# Mutating an antibody Fv against a YCII-related protein

The target is a YCII-related domain-containing protein from Actinomycetes.

Target sequence: MQFALLYYYDPAVAGPTKEELLDWLAFDGAVRKAGAFVHEAGFHSASRARTVRVRDGKPATEQGGATGAPVLAGYYVIDVDTIEAAEGWAARIPTARYGAVEVRPIVQYDA

Starting Fv, numbered sequentially along each chain: VH: EVQLVQSGAEVKKPGSSVKVSCKASGGSISGYAVSWVRQAPGQGLEWMGVIIAVVKEINYAQKFQGRVTITADESTSTAYMELSSLRSEDTAVYYCARANDLKRYYSGFAYWGQGTLVTVSS VL: NFMLTQPHSVSESPGKTVTISCTRSSGSIDYNYVQWYQQRPGSAPTTVIYDNVKRPSGVPDRFSGSIDSSSNSASLTISGLKTEDEADYYCQSADYDAEAGVFGGGTKLTVL

The two are predicted to dock like this:
């Protein structure tokens, strides 16, 4: 089963420490070595985002992300047997300690 | 734009050592994976090892374990590769390469150095 | 430990399309991203595809990457071939068990 791990940070917290960088290397290496890795992407700061809405047929664009804090920083897609296994991986993502990691089952079509 | 500039060509005798430098300009090596890759004449690319300087994480290809030493100096934005106990089969062009993300420390190179020819002759 | 196998050489005429394969010997090709590097004679390699399918800025959109899970392979496709595309092409992927970056053997592309 595939799960998205959406990781969020608190913009009031300073950038990653050396210890946090080591924890990211450990997490990334472990998920790949376990054969659970499917895909990942990290995002630039939300200040570089644009939010588009269409109301009454009229598009409008605003600076920044669609929500405030916590701010989405990136995601992983993993392939594991259960949501509990996915939660185990999510807890190892460093931003879980001061932000959040949202675990989302990915829709699949069965034959 | 980041450029990786390597030290000049070297001619070495068997049994000696060589140390190749790789200096980043227009950017940094801290927080990024810097790998070393070699290419013998007429042959393919061969991965040698990697360093992430800011956290002192280093890995070597098993073939070179015990002969290769990769280091970095963050203050000068320079990585180094030293290969010891040189043999004639170590004659190659040696490249440094940098990823754009520390999560790509075995592969995924964004920038390549110009290469350094090391000739080992008896 | 796995190997990446590429054809030794391919050739095709200007304006045509060529596909270079990269087959992983063991474990799934889906485990880690595949990169493609171009090396012109006498030059350092440059990156033409990263993360399976993505092009660095400045690489023409006639270069594309793909993954085929059923054949356990990656492919580099170059459409609208130009004489300047004549080069050696290498695929690469990570082996986290061996803790190494694995290169394919390389493919010499000749544009006739």
């Amino acid at each position: 089963m595939q799960f998205a791990l959406l990781y969020y940070y608190d913009p009031a917290v300073a950038g990653p420490t050396k210890e946090e960088l080591l924890d990211w290397l450990a997490f990334d290496g472990a998920v790949r070595k376990a054969g659970a890795f499917v895909h990942e992407a990290g995002f630039h700061s939300a200040s570089r985002a644009r939010t588009v809405r269409v109301r009454d047929g009229k598009p409008a664009t605003e600076q920044g992300g669609a929500t405030g804090a916590p701010v989405l920083a990136g995601y992983y897609v993993i392939d594991v047997d259960t949501i509990e296994a996915a939660e185990g991986w999510a807890a190892r993502i460093p931003t879980a300690r001061y932000g959040a990691v949202e675990v989302r089952p990915i829709v699949q079509y069965d034959a | 734009e980041v450029q990786l500039v390597q030290s000049g060509a070297e001619v070495k005798k068997p049994g000696s050592s060589v140390k190749v430098s790789c200096k980043a300009s227009g950017g940094s090596i801290s927080g990024y994976a810097v790998s070393w890759v070699r290419q013998a004449p007429g042959q393919g690319l061969e991965w040698m090892g990697v360093i992430i300087a800011v956290v002192k994480e280093i890995n070597y290809a098993q073939k070179f374990q015990g002969r290769v030493t990769i280091t970095a100096d963050e203050s000068t934005s320079t990585a180094y590769m030293e290969l010891s106990s040189l043999r004639s089969e170590d004659t190659a062009v040696y490249y440094c390469a940098r990823a754009n993300d520390l999560k790509r420390y075995y592969s995924g190179f964004a920038y390549w150095g110009q290469g350094t020819l090391v000739t080992v002759s008896s | 430990n796995f190997m990446l196998t590429q054809p030794h050489s391919v050739s095709e005429s200007p304006g045509k399309t060529v596909t270079i394969s990269c087959t992983r010997s063991s474990g799934s090709i889906d485990y880690n991203y595949v990169q493609w590097y171009q090396q012109r004679p006498g030059s350092a390699p440059t990156t033409v595809i990263y993360d399976n399918v993505k092009r660095p800025s400045g690489v023409p959109d006639r270069f594309s990457g793909s993954i085929d899970s059923s054949s356990n392979s990656a492919s580099l496709t170059i459409s609208g071939l130009k004489t300047e595309d004549e080069a050696d092409y290498y695929c690469q992927s990570a082996d986290y068990d061996a803790e190494a970056g694995v290169f394919g053997g390389g493919t010499k592309l000749t544009v006739l």

Every structure and outcome here comes from computation, and none from measurement.

## Step 1: Heavy-chain Y105E

Is heavy-chain Y105E a mutation I'd regret ordering? Probably; predicted binding gets worse. It replaces an aromatic ring in CDR-H3 with a negatively charged side chain. Neither the starting design nor the variant docks reliably, so contacts cannot explain the drop. The starting design remains the baseline, the design to beat.

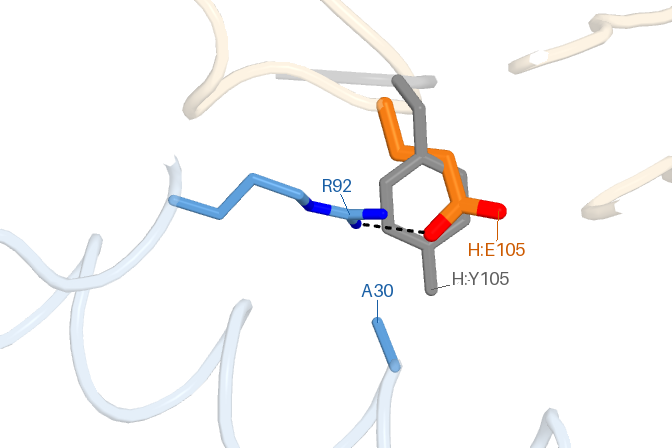
Heavy-chain Y105E, with the old binder laid onto the new pose, showing the old side chain in gray, the new one in orange and target A30 and R92 in blue. Each close-up shows one of several predicted models, with close polar atoms joined by dashes; only those that persist from model to model count as bonds in the text.

## Step 2: Heavy-chain V54D and L102Y

Is the variant with heavy-chain V54D and L102Y a stronger binder? No, it is predicted to be weaker. CDR-H2 trades a small hydrophobic residue for an acid, while CDR-H3 gains a bulky ring. With the binding mode uncertain before and after, neither mutation can be singled out, and both are dropped.

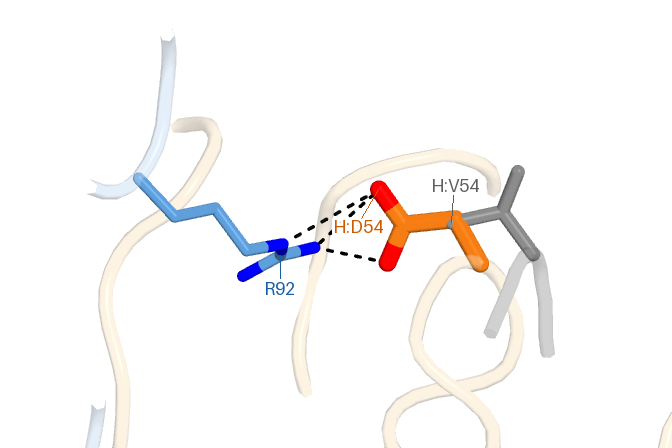
Heavy-chain V54D and target R92, with the old binder laid onto the new pose.

## Step 3: Light-chain Y31W

How does light-chain Y31W change affinity for the target? It is expected to lower it. Tryptophan keeps this CDR-L1 position aromatic but adds bulk and removes the hydroxyl. There is still no dependable pose to show which change matters, and the baseline keeps its tyrosine.

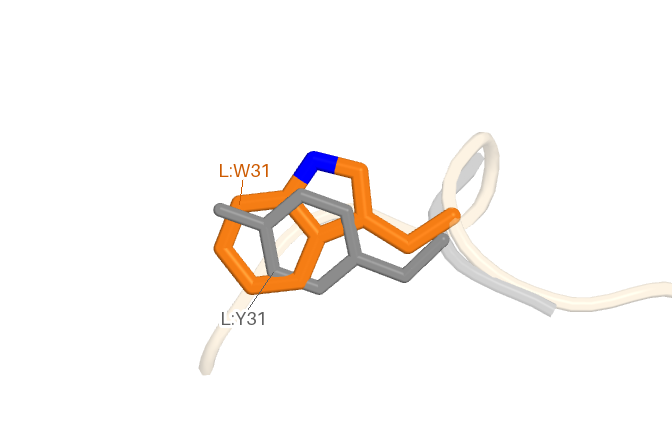
Light-chain Y31W, with the old binder laid onto the new pose and no target residue near enough to draw.

## Step 4: Light-chain Y33F

Should I expect light-chain Y33F to leave binding intact, or change it? Expect a change for the worse. This CDR-L1 mutation removes only a hydroxyl, which suggests that the group is useful, although the docking is too uncertain to name a partner for it. The tyrosine stays.

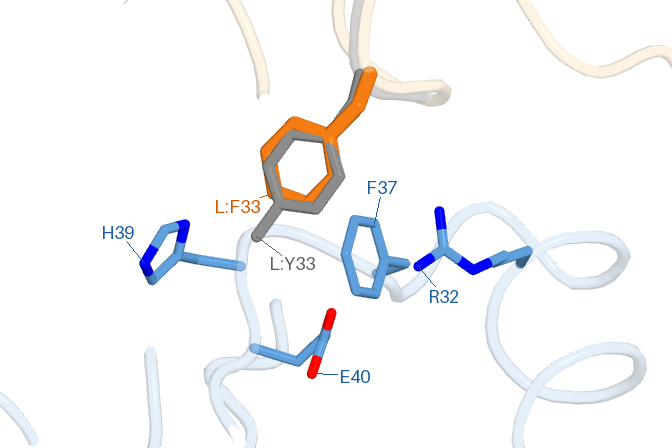
Light-chain Y33F with target R32, F37, H39 and E40.

## Step 5: Heavy-chain E57Y and light-chain D97W

Would I regret ordering heavy-chain E57Y with light-chain D97W? Probably, since modelled binding weakens. Acidic residues in CDR-H2 and CDR-L3 both become large aromatics. Neither design settles convincingly on the target, so the cause is unclear, and the pair is set aside.

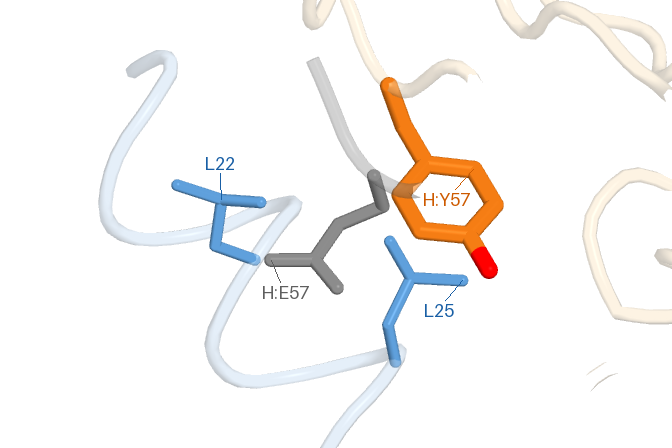
Heavy-chain E57Y with target L22 and L25.

## Step 6: Heavy-chain Y105Q

Is the heavy-chain Y105Q variant a stronger binder? Yes, it is predicted to be stronger, and it becomes the baseline. With tyrosine here the Fv has no reliable placement. With glutamine it takes up a defined pose, in which the new side chain just grazes L25 on a target helix.

So light a contact hardly explains the gain. Since glutamate fares worse than tyrosine in step 1, shedding the ring is not enough. One reading is that this spot suits a side chain that is both slimmer than tyrosine and uncharged.

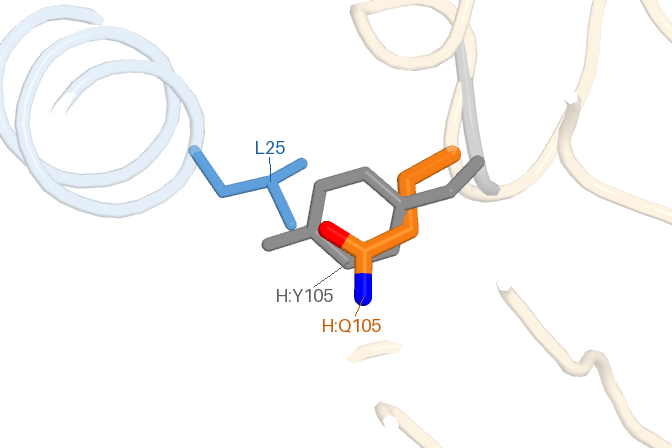
Heavy-chain Y105Q with target L25.

## Step 7: Heavy-chain R104G

What does heavy-chain R104G do to affinity? It lowers predicted affinity sharply. In the baseline, this CDR-H3 arginine forms a salt bridge with E40 on a target strand, despite lying near the positive charge of target R32. With glycine, the pose is no longer trustworthy. Losing the bridge probably outweighs any relief from repulsion, and glycine may also loosen the loop. The arginine is kept.

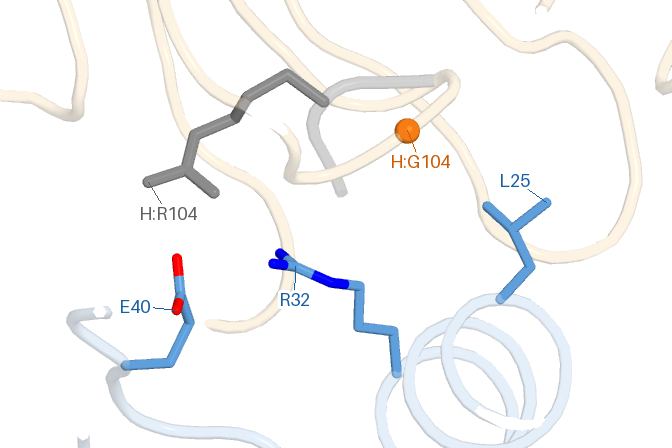
Heavy-chain R104G laid onto the earlier design's pose, with target L25, R32 and E40.

## Step 8: Heavy-chain V55L and light-chain Y96L

Should I expect heavy-chain V55L with light-chain Y96L to preserve binding, or change it? Change it, and the prediction is much worse. Heavy-chain V55 in CDR-H2 nestles against target L21 and L22, while light-chain Y96 in CDR-L3 lies across target G29, R32 and K33.

The double mutant has no clear binding mode and is discarded. Leucine may crowd the valine's site, or fail to cover the helix surface around the target glycine as a flat ring can. This step cannot separate the two.

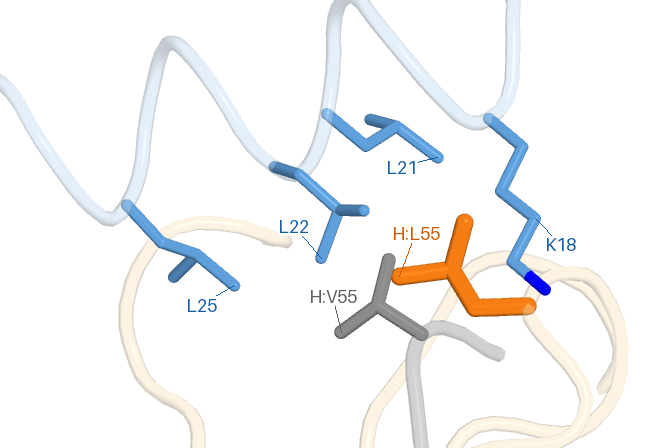
Heavy-chain V55L with target K18, L21, L22 and L25.

## Step 9: Heavy-chain L102K and light-chain D97Y

Is heavy-chain L102K plus light-chain D97Y an order I'd regret? Very likely; computed binding gets far worse. Heavy-chain L102 rests against target L21 and L25, whereas light-chain D97 only brushes target K33. After the swap, the Fv cannot be placed with confidence.

Putting a charge against leucines is a plausible cause, but removing an acid near a lysine could also contribute. Neither mutation is carried forward.

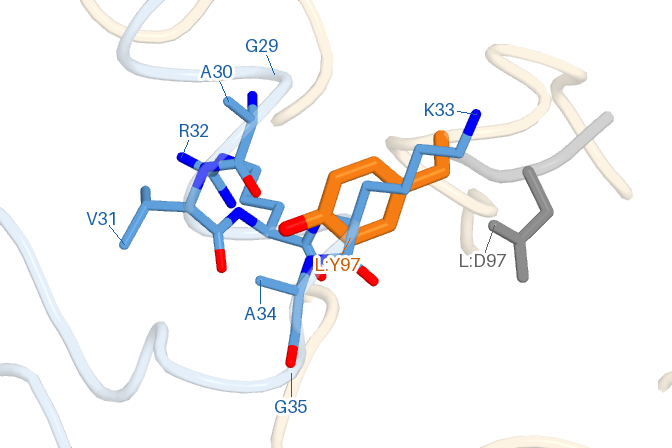
Light-chain D97Y laid onto the earlier design's pose, with target residues G29 through G35.

## Step 10: Light-chain Y31K and Y33G

Does the variant with light-chain Y31K and Y33G bind more strongly? No, it is modelled as a weaker binder. Light-chain Y31 sits against G35 and F37 in a target loop. Light-chain Y33 also meets target F37, and hydrogen bonds to target H39 and the backbone of E40.

Without these rings, the pose becomes uncertain. Glycine cannot replace the side-chain hydrogen bonds, which may explain the loss, but the lysine's own effect is unknown. The baseline holds.

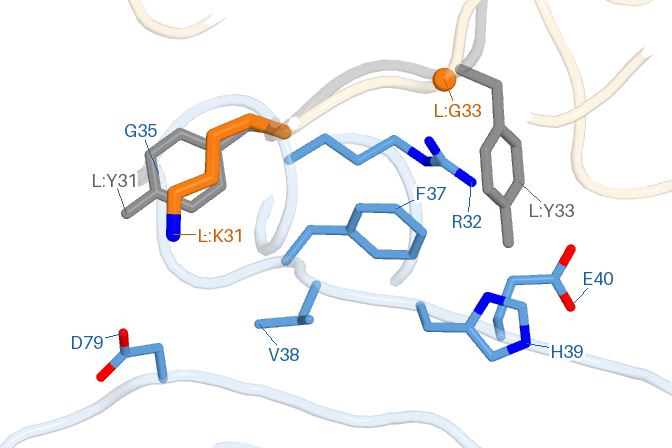
Light-chain Y31K and Y33G with target G35, F37, H39, E40 and D79.

## Step 11: Heavy-chain V54D

How does heavy-chain V54D alone change affinity? The prediction is that it lowers it. The valine leans on target K18, so an aspartate might seem well placed for a salt bridge, yet the variant finds no reliable pose. Lysine has a long hydrocarbon stem, and nonpolar packing against it may be worth more here than an opposite charge. The valine remains.

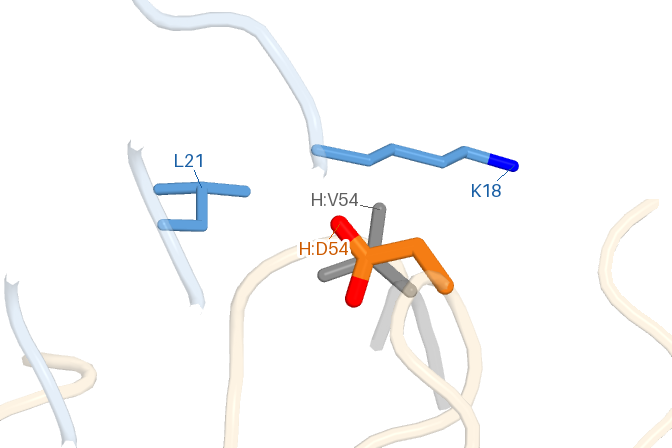
Heavy-chain V54D with target K18 and L21.

## Step 12: Heavy-chain K103R and light-chain S28N

Should I expect heavy-chain K103R with light-chain S28N to leave binding as it is? No, expect a change for the better, and both mutations join the baseline. The CDR-H3 lysine already hydrogen bonds to target Y7, packs against D28 and forms a salt bridge with E40. Arginine keeps all of that, adding a hydrogen bond to target Y76 and a backbone hydrogen bond with target R32. Elsewhere, light-chain Y31 comes into contact with target D79.

Light-chain position 28 makes no lasting contact as serine or asparagine. Arginine's broad, donor-rich tip is therefore the likelier source of the gain, though no variant isolates it.

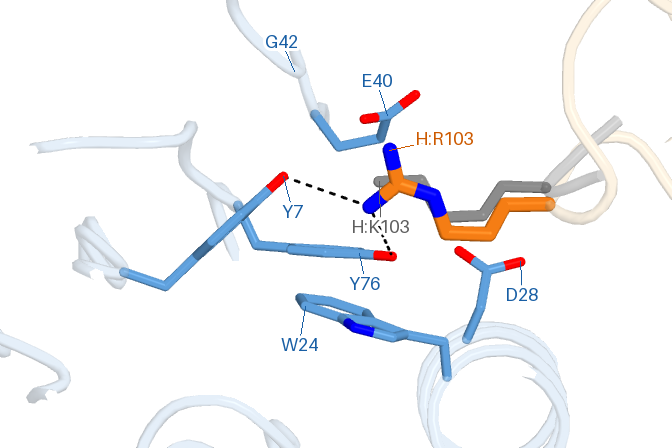
Heavy-chain K103R with target Y7, D28, E40 and Y76.

## Step 13: Heavy-chain L102T

Would I regret ordering heavy-chain L102T? Probably; predicted binding falls steeply. In the current baseline the leucine presses against target L25, and with threonine the docking loses its definition. A shorter, more polar side chain presumably cannot maintain that hydrophobic contact. This agrees with the poor showing of the lysine-containing pair in step 9, and the leucine stays.

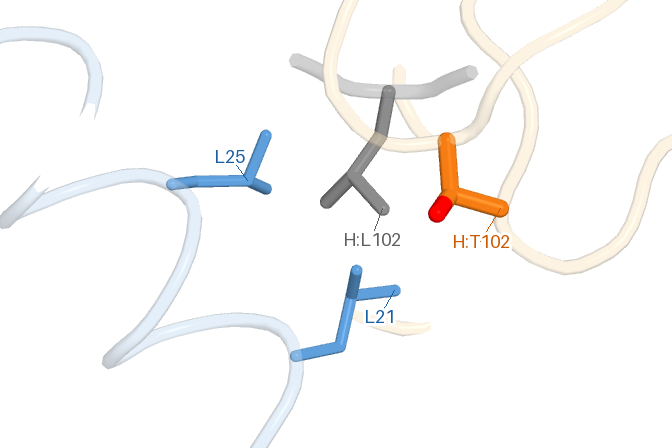
Heavy-chain L102T with target L21 and L25.

## Step 14: Light-chain Y31R

Is the light-chain Y31R variant a stronger binder? Yes, it is predicted to be far stronger, and it becomes the baseline. The tyrosine touches target G35, F37, V38 and D79, with a hydrogen bond to D79. Arginine gives up F37 and V38, stays against G35 and D79, and forms a salt bridge with that aspartate.

Charge pairing seems to matter more here than aromatic coverage, which fits tryptophan's result in step 3. Lysine offers the same charge in step 10, but on an earlier baseline and alongside light-chain Y33G, which could mask any benefit.

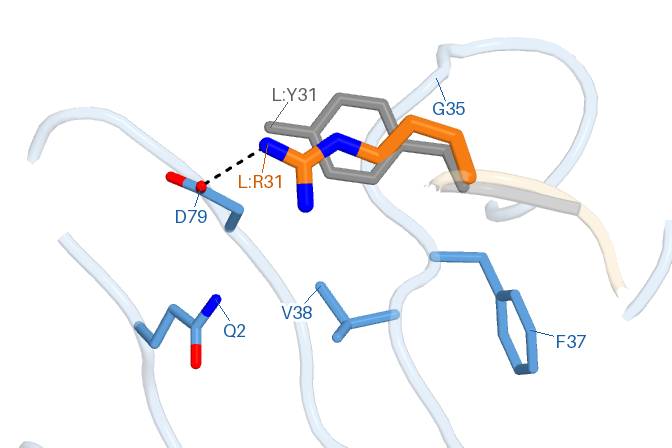
Light-chain Y31R with target G35, F37, V38 and D79.

## Step 15: Heavy-chain V55W and light-chain K54H

How do heavy-chain V55W and light-chain K54H change affinity? They lower computed affinity by a wide margin. Tryptophan keeps the valine's contacts with target L21 and L22 and extends to K18 and L25, while heavy-chain E57 loses touch with target L25. Light-chain position 54, in CDR-L2, has no consistent contact either way.

The large ring may be displacing its neighbours, though an indirect effect of the histidine cannot be excluded. Touching more of the target does not guarantee a better fit, and the pair is dropped.

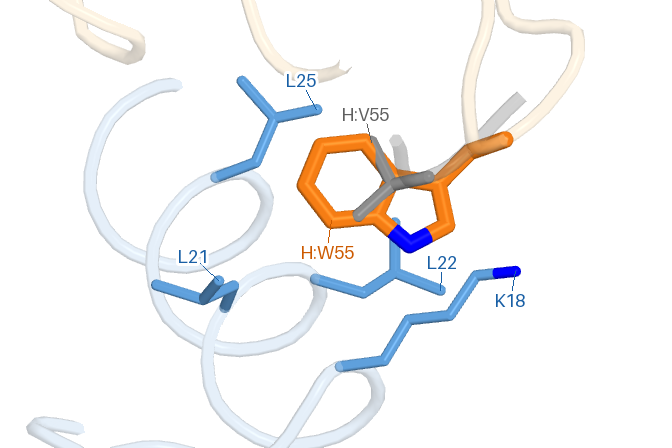
Heavy-chain V55W with target K18, L21, L22 and L25.

## Step 16: Light-chain Y33S

Should I expect light-chain Y33S to leave binding intact, or alter it? Expect a large change for the worse. Serine loses the tyrosine's packing against target F37 and its hydrogen bonds to H39 and the E40 backbone. The effects also spread: heavy-chain R103 loses its backbone hydrogen bond with target R32, heavy-chain R104 no longer lies near that residue, and heavy-chain E57 picks up target L22.

Phenylalanine in step 4 keeps the ring, and serine keeps a hydroxyl, but both fall short. The site appears to need a hydroxyl held out at the end of a ring, so the baseline stands.

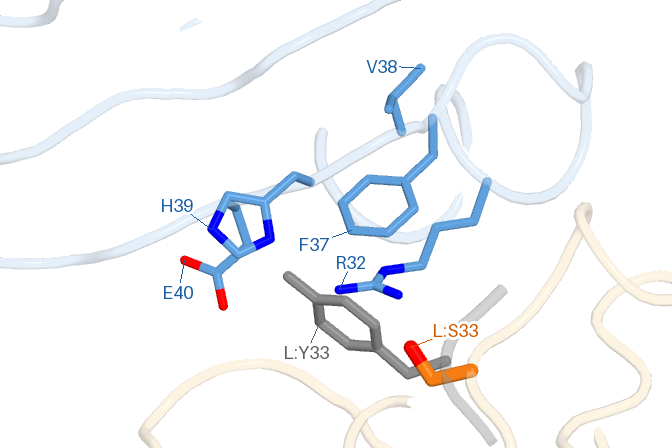
Light-chain Y33S with target R32, F37, H39 and E40.

## The resulting design

The best design in the series comes from step 14 and carries heavy-chain K103R and Y105Q with light-chain S28N and Y31R. It has a confidently modelled interface and is predicted to bind far better than the start.

Final Fv: VH: EVQLVQSGAEVKKPGSSVKVSCKASGGSISGYAVSWVRQAPGQGLEWMGVIIAVVKEINYAQKFQGRVTITADESTSTAYMELSSLRSEDTAVYYCARANDLRRQYSGFAYWGQGTLVTVSS VL: NFMLTQPHSVSESPGKTVTISCTRSSGNIDRNYVQWYQQRPGSAPTTVIYDNVKRPSGVPDRFSGSIDSSSNSASLTISGLKTEDEADYYCQSADYDAEAGVFGGGTKLTVL

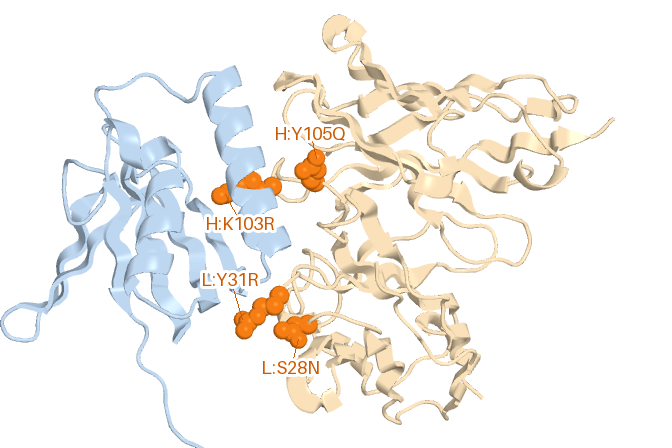
The whole final complex, with the target in pale blue, the binder in pale orange and the side chains that differ from the start as orange spheres.

## What this target wants from a binder

Along the target helix bearing K18, L21, L22 and L25, the predictions favor moderately sized hydrophobic side chains: heavy-chain I52, V54, V55 and L102. Heavy-chain E57 and Q105 also meet target L25, and neutral glutamine is preferred to tyrosine or glutamate at position 105.

Around the target's acids, they favor arginine. Heavy-chain R103 and R104 pair with target E40, the former also reaching target Y7 and Y76, while light-chain R31 pairs with target D79. Tyrosine is favored at light-chain 33, against target F37, H39 and E40. Light-chain Y96 covers target G29, R32 and K33, with light-chain D97 alongside, although both are tested only in double mutants.

The predictions argue against acids at heavy-chain 54 and 105, polar residues at heavy-chain 102, and trimming heavy-chain R104 or light-chain Y33. Extra bulk at heavy-chain 55 also looks best avoided, though that evidence comes only from paired mutations.